Biochemist: The target is a predicted SnoaL-like aldol condensation-catalyzing enzyme from Actinomadura madurae.

Target sequence: MSAEIKNFVQRALAELIQTGDVDAFGKYLSDDFVHRRPDSTRNRVEWLAALRYALGPLAGMRVEILHVLADGDRVVMHSRRGLPGGPEIVVVDVLRVQDGLVAEVWEIIEPVAQAAAHLEWWETAGR

Starting minibinder, 78 residues: MKKLTKKEKKELKKLAKKAAFIIVDYANENDDYEFLNAFMKGITENGLPSDEVYEKAVEKYGDKELKKLVKAIKKILK

The predicted pose of the binder on its target:
Amino acid sequence: MSAEIKNFVQRALAELIQTGDVDAFGKYLSDDFVHRRPDSTRNRVEWLAALRYALGPLAGMRVEILHVLADGDRVVMHSRRGLPGGPEIVVVDVLRVQDGLVAEVWEIIEPVAQAAAHLEWWETAGR
Amino acid sequence: MKKLTKKEKKELKKLAKKAAFIIVDYANENDDYEFLNAFMKGITENGLPSDEVYEKAVEKYGDKELKKLVKAIKKILK
């Protein structure tokens, strides 16, 4: 179960990267798919459109996978990415797999250069 | 790399996808992130992993289907 859904997610990603075929990638997503960030939510149509737009500009993005974990119906992908001409980021994606399709993704992106900016109050408090 | 016919390009894509699925399954099941990253870098930059990555995957995992796929891919690109 856990290994199976990890493999499913990684296969979908590898096919997208290898082919650039967003329509084929859409077949891995449920009809009611949602993509969530702390400040935004996109449905399946909106997310696939954003992905199609992004594939060109993100050509050559470096990705270092740090962990791929699964528990129950969820997969966690933890990665470090180098954007072309842009910042280094750490990304956590929590994917929910339902009925053999990805139904939901929560995505957290932290720019490495700004990682400490949000923690000043609590790190100072613990000194 | 030689110029490929439309039929050869279609077959290469099919074989490469099957090989990719086997490779990512093994790397993921073994938490072999270093090898997974090497594979992903190759397909990101070139559409295919290098010959070295394919050969290492065959040696590392010992999978007979993967060996056949890699051999067929090399024959097309020859």
């Amino acid at each position: 179960m856990s290994a199976e859904i990890k493999n499913f997610v990684q296969r979908a990603l590898a096919e997208l990267i290898q082919t650039g075929d967003v329509d084929a990638f859409g077949k891995y997503l449920s009809d009611d798919f949602v993509h969530r960030r702390p400040d935004s939510t996109r449905n399946r149509v909106e997310w696939l459109a954003a992905l199609r737009y992004a594939l060109g500009p993100l050509a050559g993005m470096r990705v270092e996978i740090l962990h791929v974990l699964a528990d129950g119906d969820r997969v966690v992908m933890h990665s470090r990415r180098g954007l072309p001409g842009g910042p280094e980021i750490v990304v956590v994606d929590v994917l929910r797999v339902q009925d053999g399709l990805v139904a939901e993704v929560w995505e957290i992106i932290e720019p490495v250069a700004q990682a400490a900016a949000h923690l000043e109050w609590w790190e100072t408090a613990g000194r | 790399m030689k110029k490929l016919t439309k039929k050869e390009k279609k077959e290469l894509k099919k074989l490469a996808k099957k090989a990719a699925f086997i490779i990512v399954d093994y790397a993921n099941e073994n938490d072999d992130y270093e090898f997974l990253n090497a594979f992903m870098k190759g397909i990101t930059e070139n559409g295919l992993p290098s010959d070295e990555v394919y050969e290492k995957a065959v040696e590392k995992y010992g999978d007979k289907e993967l060996k056949k796929l890699v051999k067929a891919i090399k024959k097309i690109l020859k």

Where do they meet?

Structural biologist: The binder's first helix lies along the target's helical stretch from K6 to E15. Its second helix reaches target A14, I17 and Q18, and the strand from E64 to V68. All structures and binding effects here are computed, not measured.

Biochemist: Do the binder swaps F21M and Y33F together favour or disfavour binding?

Structural biologist: They strongly disfavour it in the prediction. In the starting design, F21 on the first helix rests against target R11 and E15. Y33 on the second lies over target L66, H67 and V68, hydrogen-bonding to the V68 backbone. The variant loses one ring and a hydroxyl, and has no reliable placement. Either swap could be responsible.

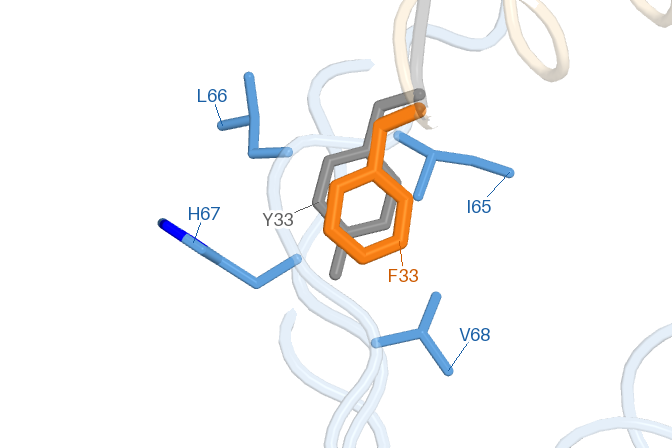
Y33F beside target I65, L66, H67 and V68, with the old side chain gray, the new one orange and target residues blue. Here and below, any dashes link polar atoms that lie close in one sampled model; a bond that most other predictions lack is treated as absent in the text.

Biochemist: Before I order F21N with I43R, do they hurt binding?

Structural biologist: Yes, predicted binding suffers. Binder I43, on the second helix, sits against target A14, I17 and Q18. Both swaps make a hydrophobic contact residue polar, which may explain it, but the docking is too uncertain to show new contacts.

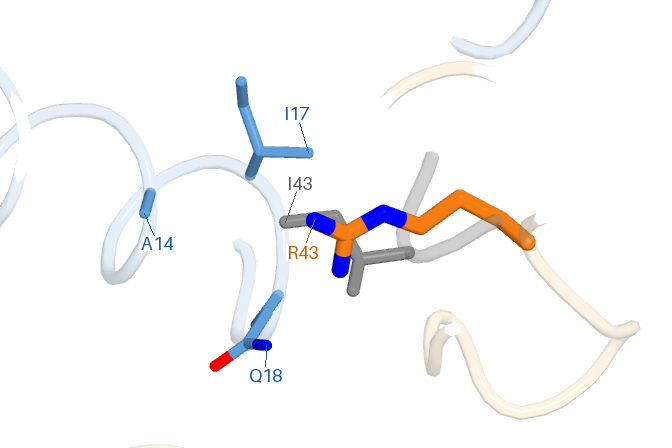
I43R with target A14, I17 and Q18.

Biochemist: Does Y33V bind more tightly than the starting design?

Structural biologist: Yes, more tightly in the model, and it becomes the current lead. Valine gives up the tyrosine's hydrogen bond and its contacts with target L66 to V68, settling against I65 instead. That bond is evidently dispensable, and a compact hydrophobic group may fit the strand more easily.

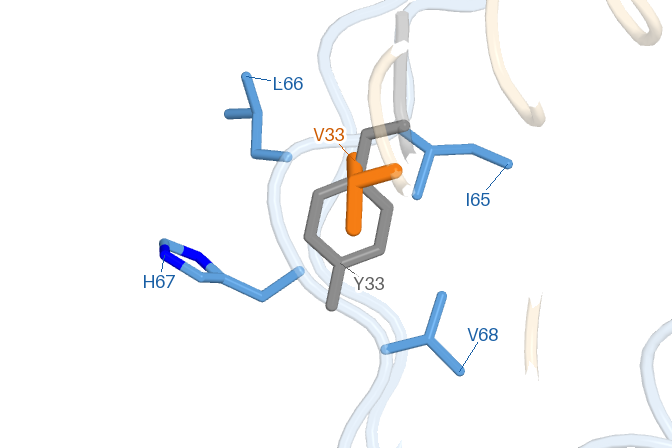
Y33V near target I65, L66, H67 and V68.

Biochemist: How does binding shift, if at all, with N37M and G47Y?

Structural biologist: The prediction shifts sharply downward, with no dependable pose. Binder N37, on the second helix, contacts target E64 and I65 and hydrogen-bonds to the I65 backbone, a bond methionine cannot reproduce. In the binder's loop, the G47 backbone bonds to target Q18, and tyrosine might distort that turn.

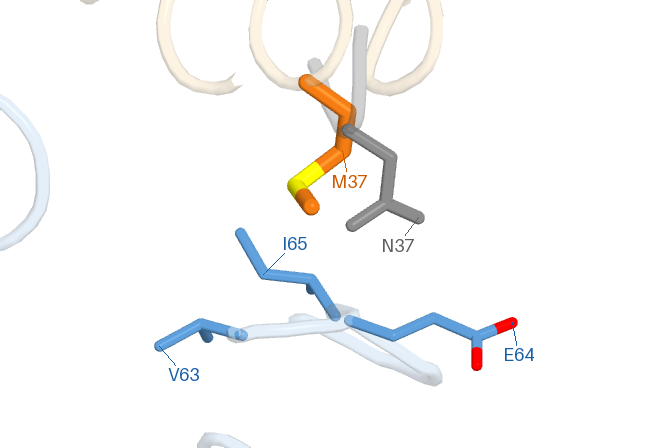
N37M laid onto the earlier design's pose, with target V63, E64 and I65.

Biochemist: Does E29A retain, exceed or fall short of the current lead's binding?

Structural biologist: It roughly retains the predicted binding, so the lead stays. Binder E29, on the first helix, hydrogen-bonds to target N7, while alanine makes no lasting contact. Neighbouring binder N28 picks up a bond to N7, which may compensate.

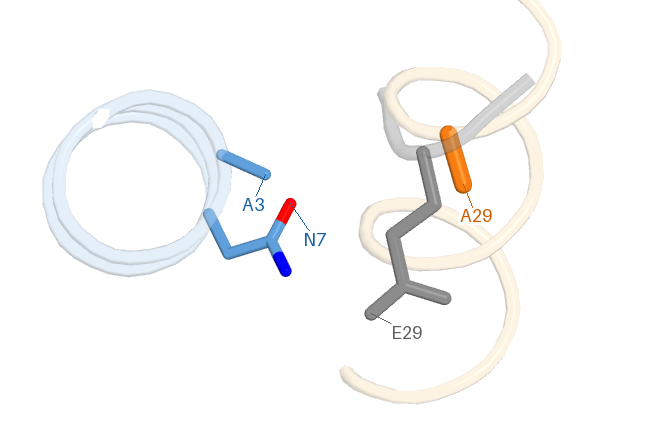
E29A with target A3 and N7.

Biochemist: Is D31L favourable or unfavourable?

Structural biologist: Very unfavourable for modelled binding. D31, in the loop between the binder's first two helices, forms a salt bridge with target K6. Leucine only grazes that lysine. Binder N28 gains a bond to target N7, and binder T44 meets target M61, but neither makes up the loss. I infer that the charge pairing matters.

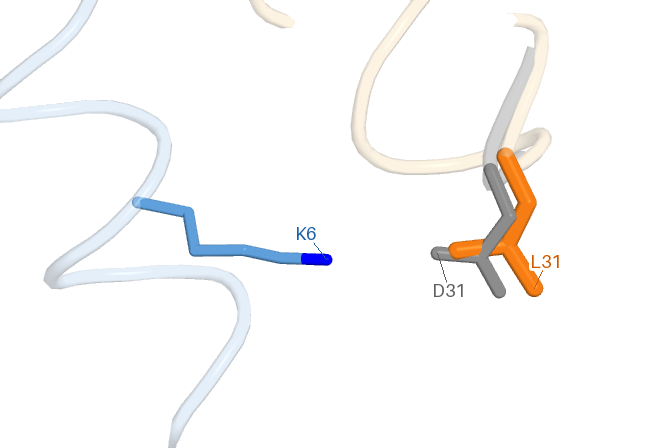
D31L beside target K6.

Biochemist: Would V24S with I43V hurt?

Structural biologist: Yes, expected binding suffers badly, and the binder has no clear placement. Its V24, on the first helix, leans on target Q10. Serine there is smaller and polar, while valine at 43 offers less surface to target A14, I17 and Q18. Thinning both contacts may be too much.

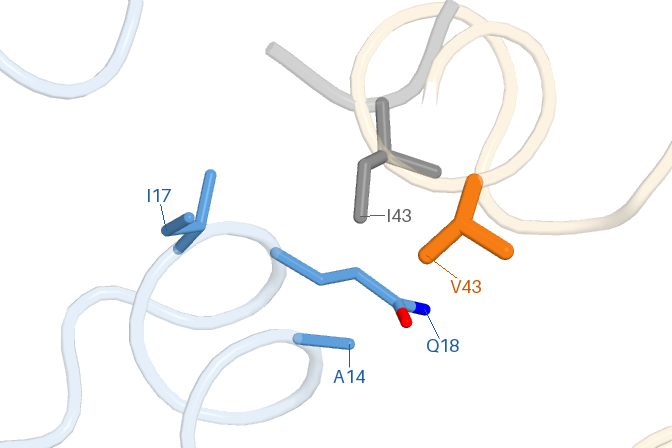
I43V with target A14, I17 and Q18.

Biochemist: Does V24L with L36A bind more tightly than the current lead?

Structural biologist: No, far less tightly by prediction. Leucine might crowd target Q10, where valine fits, and alanine removes most of the second-helix side chain that covers target I65. Without a trustworthy pose, I cannot separate these possibilities.

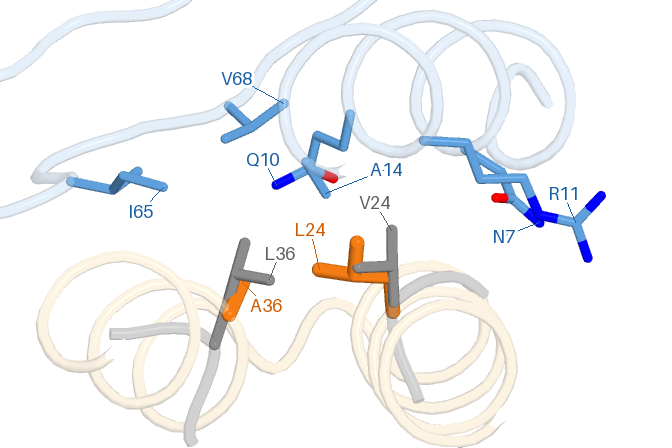
V24L and L36A with target N7, Q10, R11, A14, I65 and V68.

Biochemist: Which way does binding move with N37Y and T44V?

Structural biologist: Steeply downward in the calculation, leaving the docking unresolved. Tyrosine replaces the small amide that bonds to the target I65 backbone with a bulky ring. Binder T44, on the second helix, only brushes target I17 and M61, so I suspect position 37 more, though neither swap is isolated.

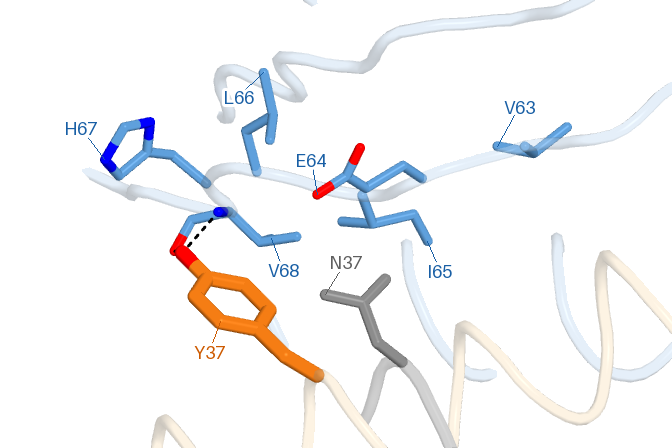
N37Y beside the target stretch from V63 to V68.

Biochemist: Does A38L with L48M match, exceed or fall short of the current lead?

Structural biologist: It falls short in predicted binding. Binder position 38, on the second helix, has no stable target contact either way, and loop position 48 loses its faint touch on target Q18. The binder G47 bond to Q18 also goes, while binder M40 gains target A14 and I65, and binder T44 gains V63. The effect looks indirect, and these contacts don't settle its cause.

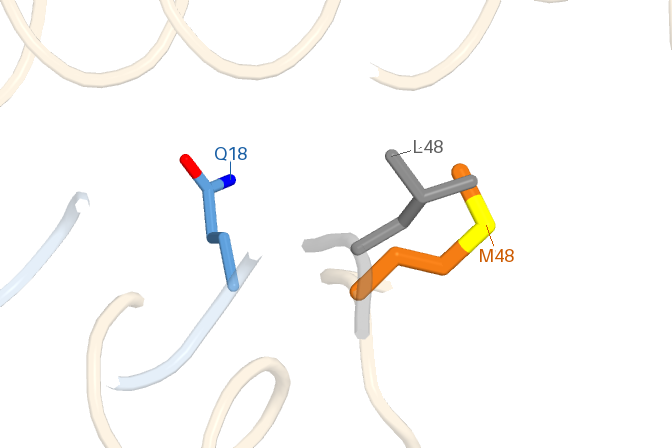
L48M near target Q18.

Biochemist: Do V33I and N37H favour binding?

Structural biologist: They disfavour it in the model. Isoleucine contacts target L66 and V68 instead of I65. Histidine keeps the E64 contact and bonds to the backbone of both V63 and I65. Binder M40, T44 and E45 gain contacts with target I65, V63 and R62, respectively, but binder G47 loses its bond to Q18. The second helix may be reseated less favourably, despite the added contacts.

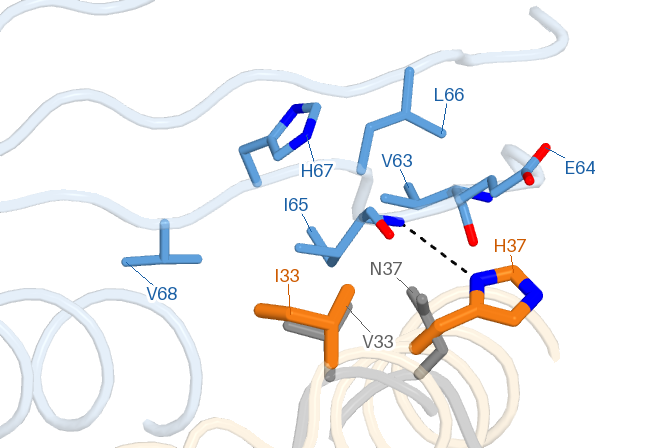
N37H and V33I along target V63 to V68.

Biochemist: Before I order A16N with A20K, is there a cost?

Structural biologist: Yes, a large predicted loss of binding, with no convincing pose. Both alanines sit on the binder's first helix and just skim target Q18. Larger polar groups might crowd that spot or disturb the binder's own packing.

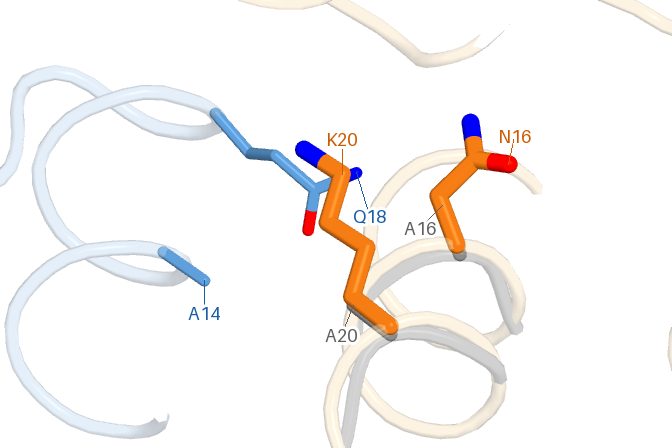
A20K and A16N laid onto the earlier design's pose, with target A14 and Q18.

Biochemist: Is binding tighter with V24I and I43E?

Structural biologist: No, it is predicted to be much weaker, and the placement is uncertain. Isoleucine adds just one carbon beside target Q10, whereas glutamate brings a charge to the largely nonpolar patch at target A14 and I17. The charge seems the likelier problem, but that is an inference.

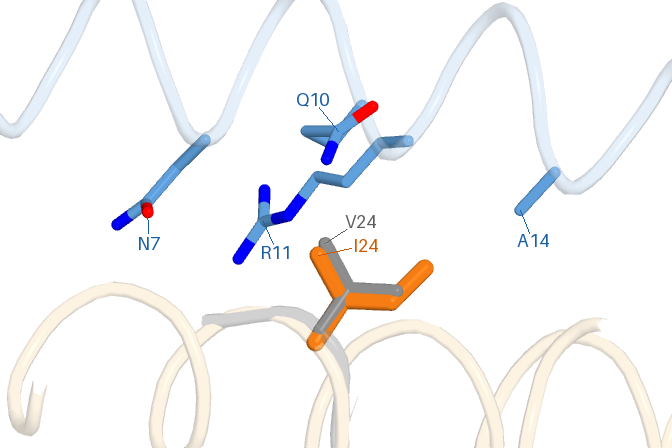
V24I with target N7, Q10, R11 and A14.

Biochemist: How does binding shift with K9E and K17I?

Structural biologist: Upward in the prediction, making this the current lead. Both are on the binder's first helix, where position 9 has no persistent target contact before or after. Binder 17 loses its salt bridge with target E15, but isoleucine still lies against E15 and also reaches T19. Binder N28 gains bonds to target N7 and the K6 backbone. Better packing is plausible, though K9E's charge reversal could contribute.

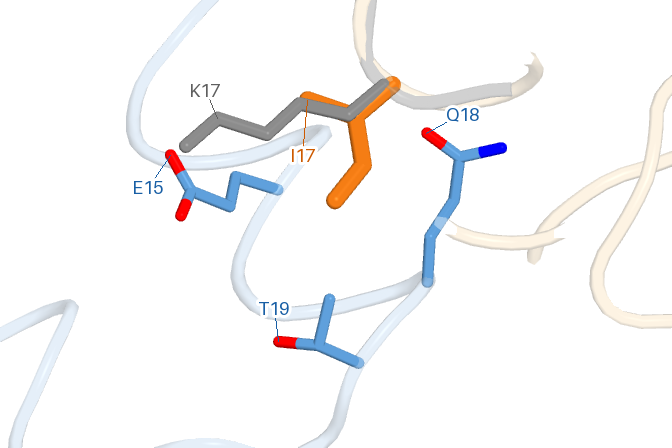
K17I with target E15, Q18 and T19.

Biochemist: Does N28Q with N37V retain the current lead's binding?

Structural biologist: It falls far short in the model, with no credible docking. Glutamine lengthens the binder side chain that bonds to target K6 and N7, possibly spoiling the geometry. Valine's side chain cannot bond to the target I65 backbone. Two polar anchors change at once, so the cause is ambiguous.

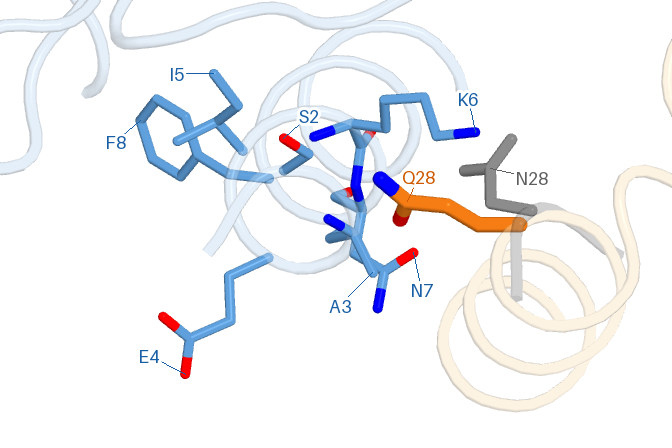
N28Q laid onto the earlier design's pose, with target S2 through F8.

Biochemist: Do A16S and F35E favour or disfavour binding?

Structural biologist: They favour it in the prediction, and this variant is now the current lead. Serine at binder 16 brushes target Q18 just as alanine does. Position 35, on the binder's second helix, makes no sustained target contact with either side chain. The contacts don't explain the gain.

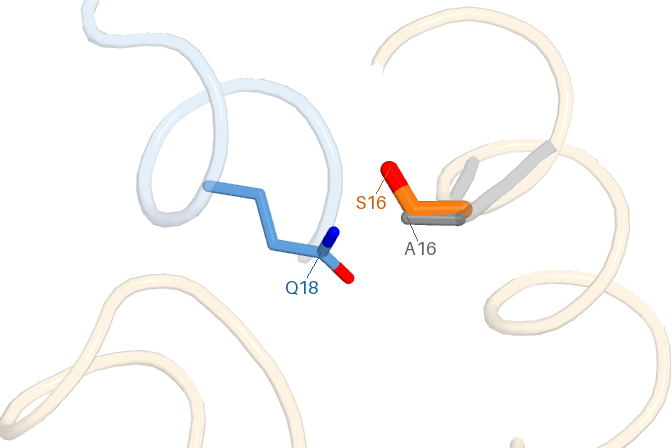
A16S near target Q18.

Biochemist: Does I17K in the binder hurt?

Structural biologist: Yes, predicted binding suffers greatly. Lysine restores the salt bridge with target E15 but loses the contact with T19. This single swap isolates position 17 and supports isoleucine's part in the earlier gain. Covering the carbon portions of E15 and T19 may be worth more than an ion pair competing with water.

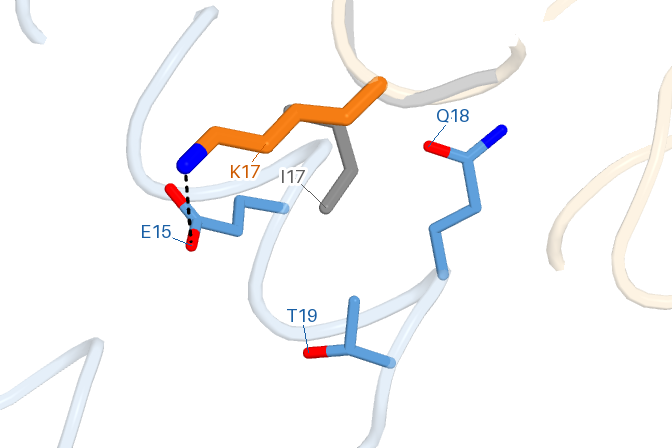
I17K with target E15, Q18 and T19.

Biochemist: Which design is best overall?

Structural biologist: The one carrying K9E, A16S, K17I, Y33V and F35E. Its predicted binding is far better than the starting design's, and its interface is modelled with confidence.

Final sequence: MKKLTKKEEKELKKLSIKAAFIIVDYANENDDVEELNAFMKGITENGLPSDEVYEKAVEKYGDKELKKLVKAIKKILK

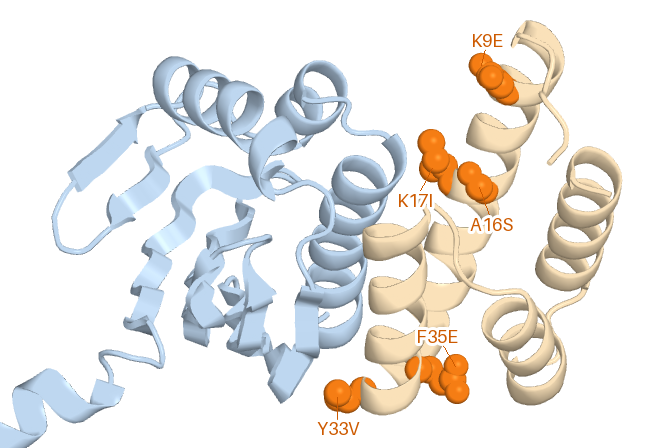
The final complex, with the target pale blue, the binder pale orange and side chains that differ from the start as orange spheres.

Biochemist: So what does this target want from a binder?

Structural biologist: The predictions favour hydrophobic packing flanked by short polar anchors. Single swaps give the firmest guidance: isoleucine over lysine at binder 17, against target E15 and T19; aspartate over leucine at 31, paired with target K6; and valine over tyrosine at 33, although valine is not a main contact in the final complex. Binder E29 appears dispensable.

On the binder's first helix, aromatic F21 covers target R11 and E15, small V24 meets Q10, D25 pairs with R11, and N28 bonds to the K6 backbone. On the second, N37 bonds to the target I65 backbone, while F39, M40, I43 and T44 cover the patch around target A14 and I17.

The predictions argue against removing the charge at binder 31 or restoring lysine at 17. They also discourage charge or lost bulk at 43, larger residues at 16 and 20 together, and replacing F21, V24, N28, L36 or N37, though those cautions all rest on paired swaps.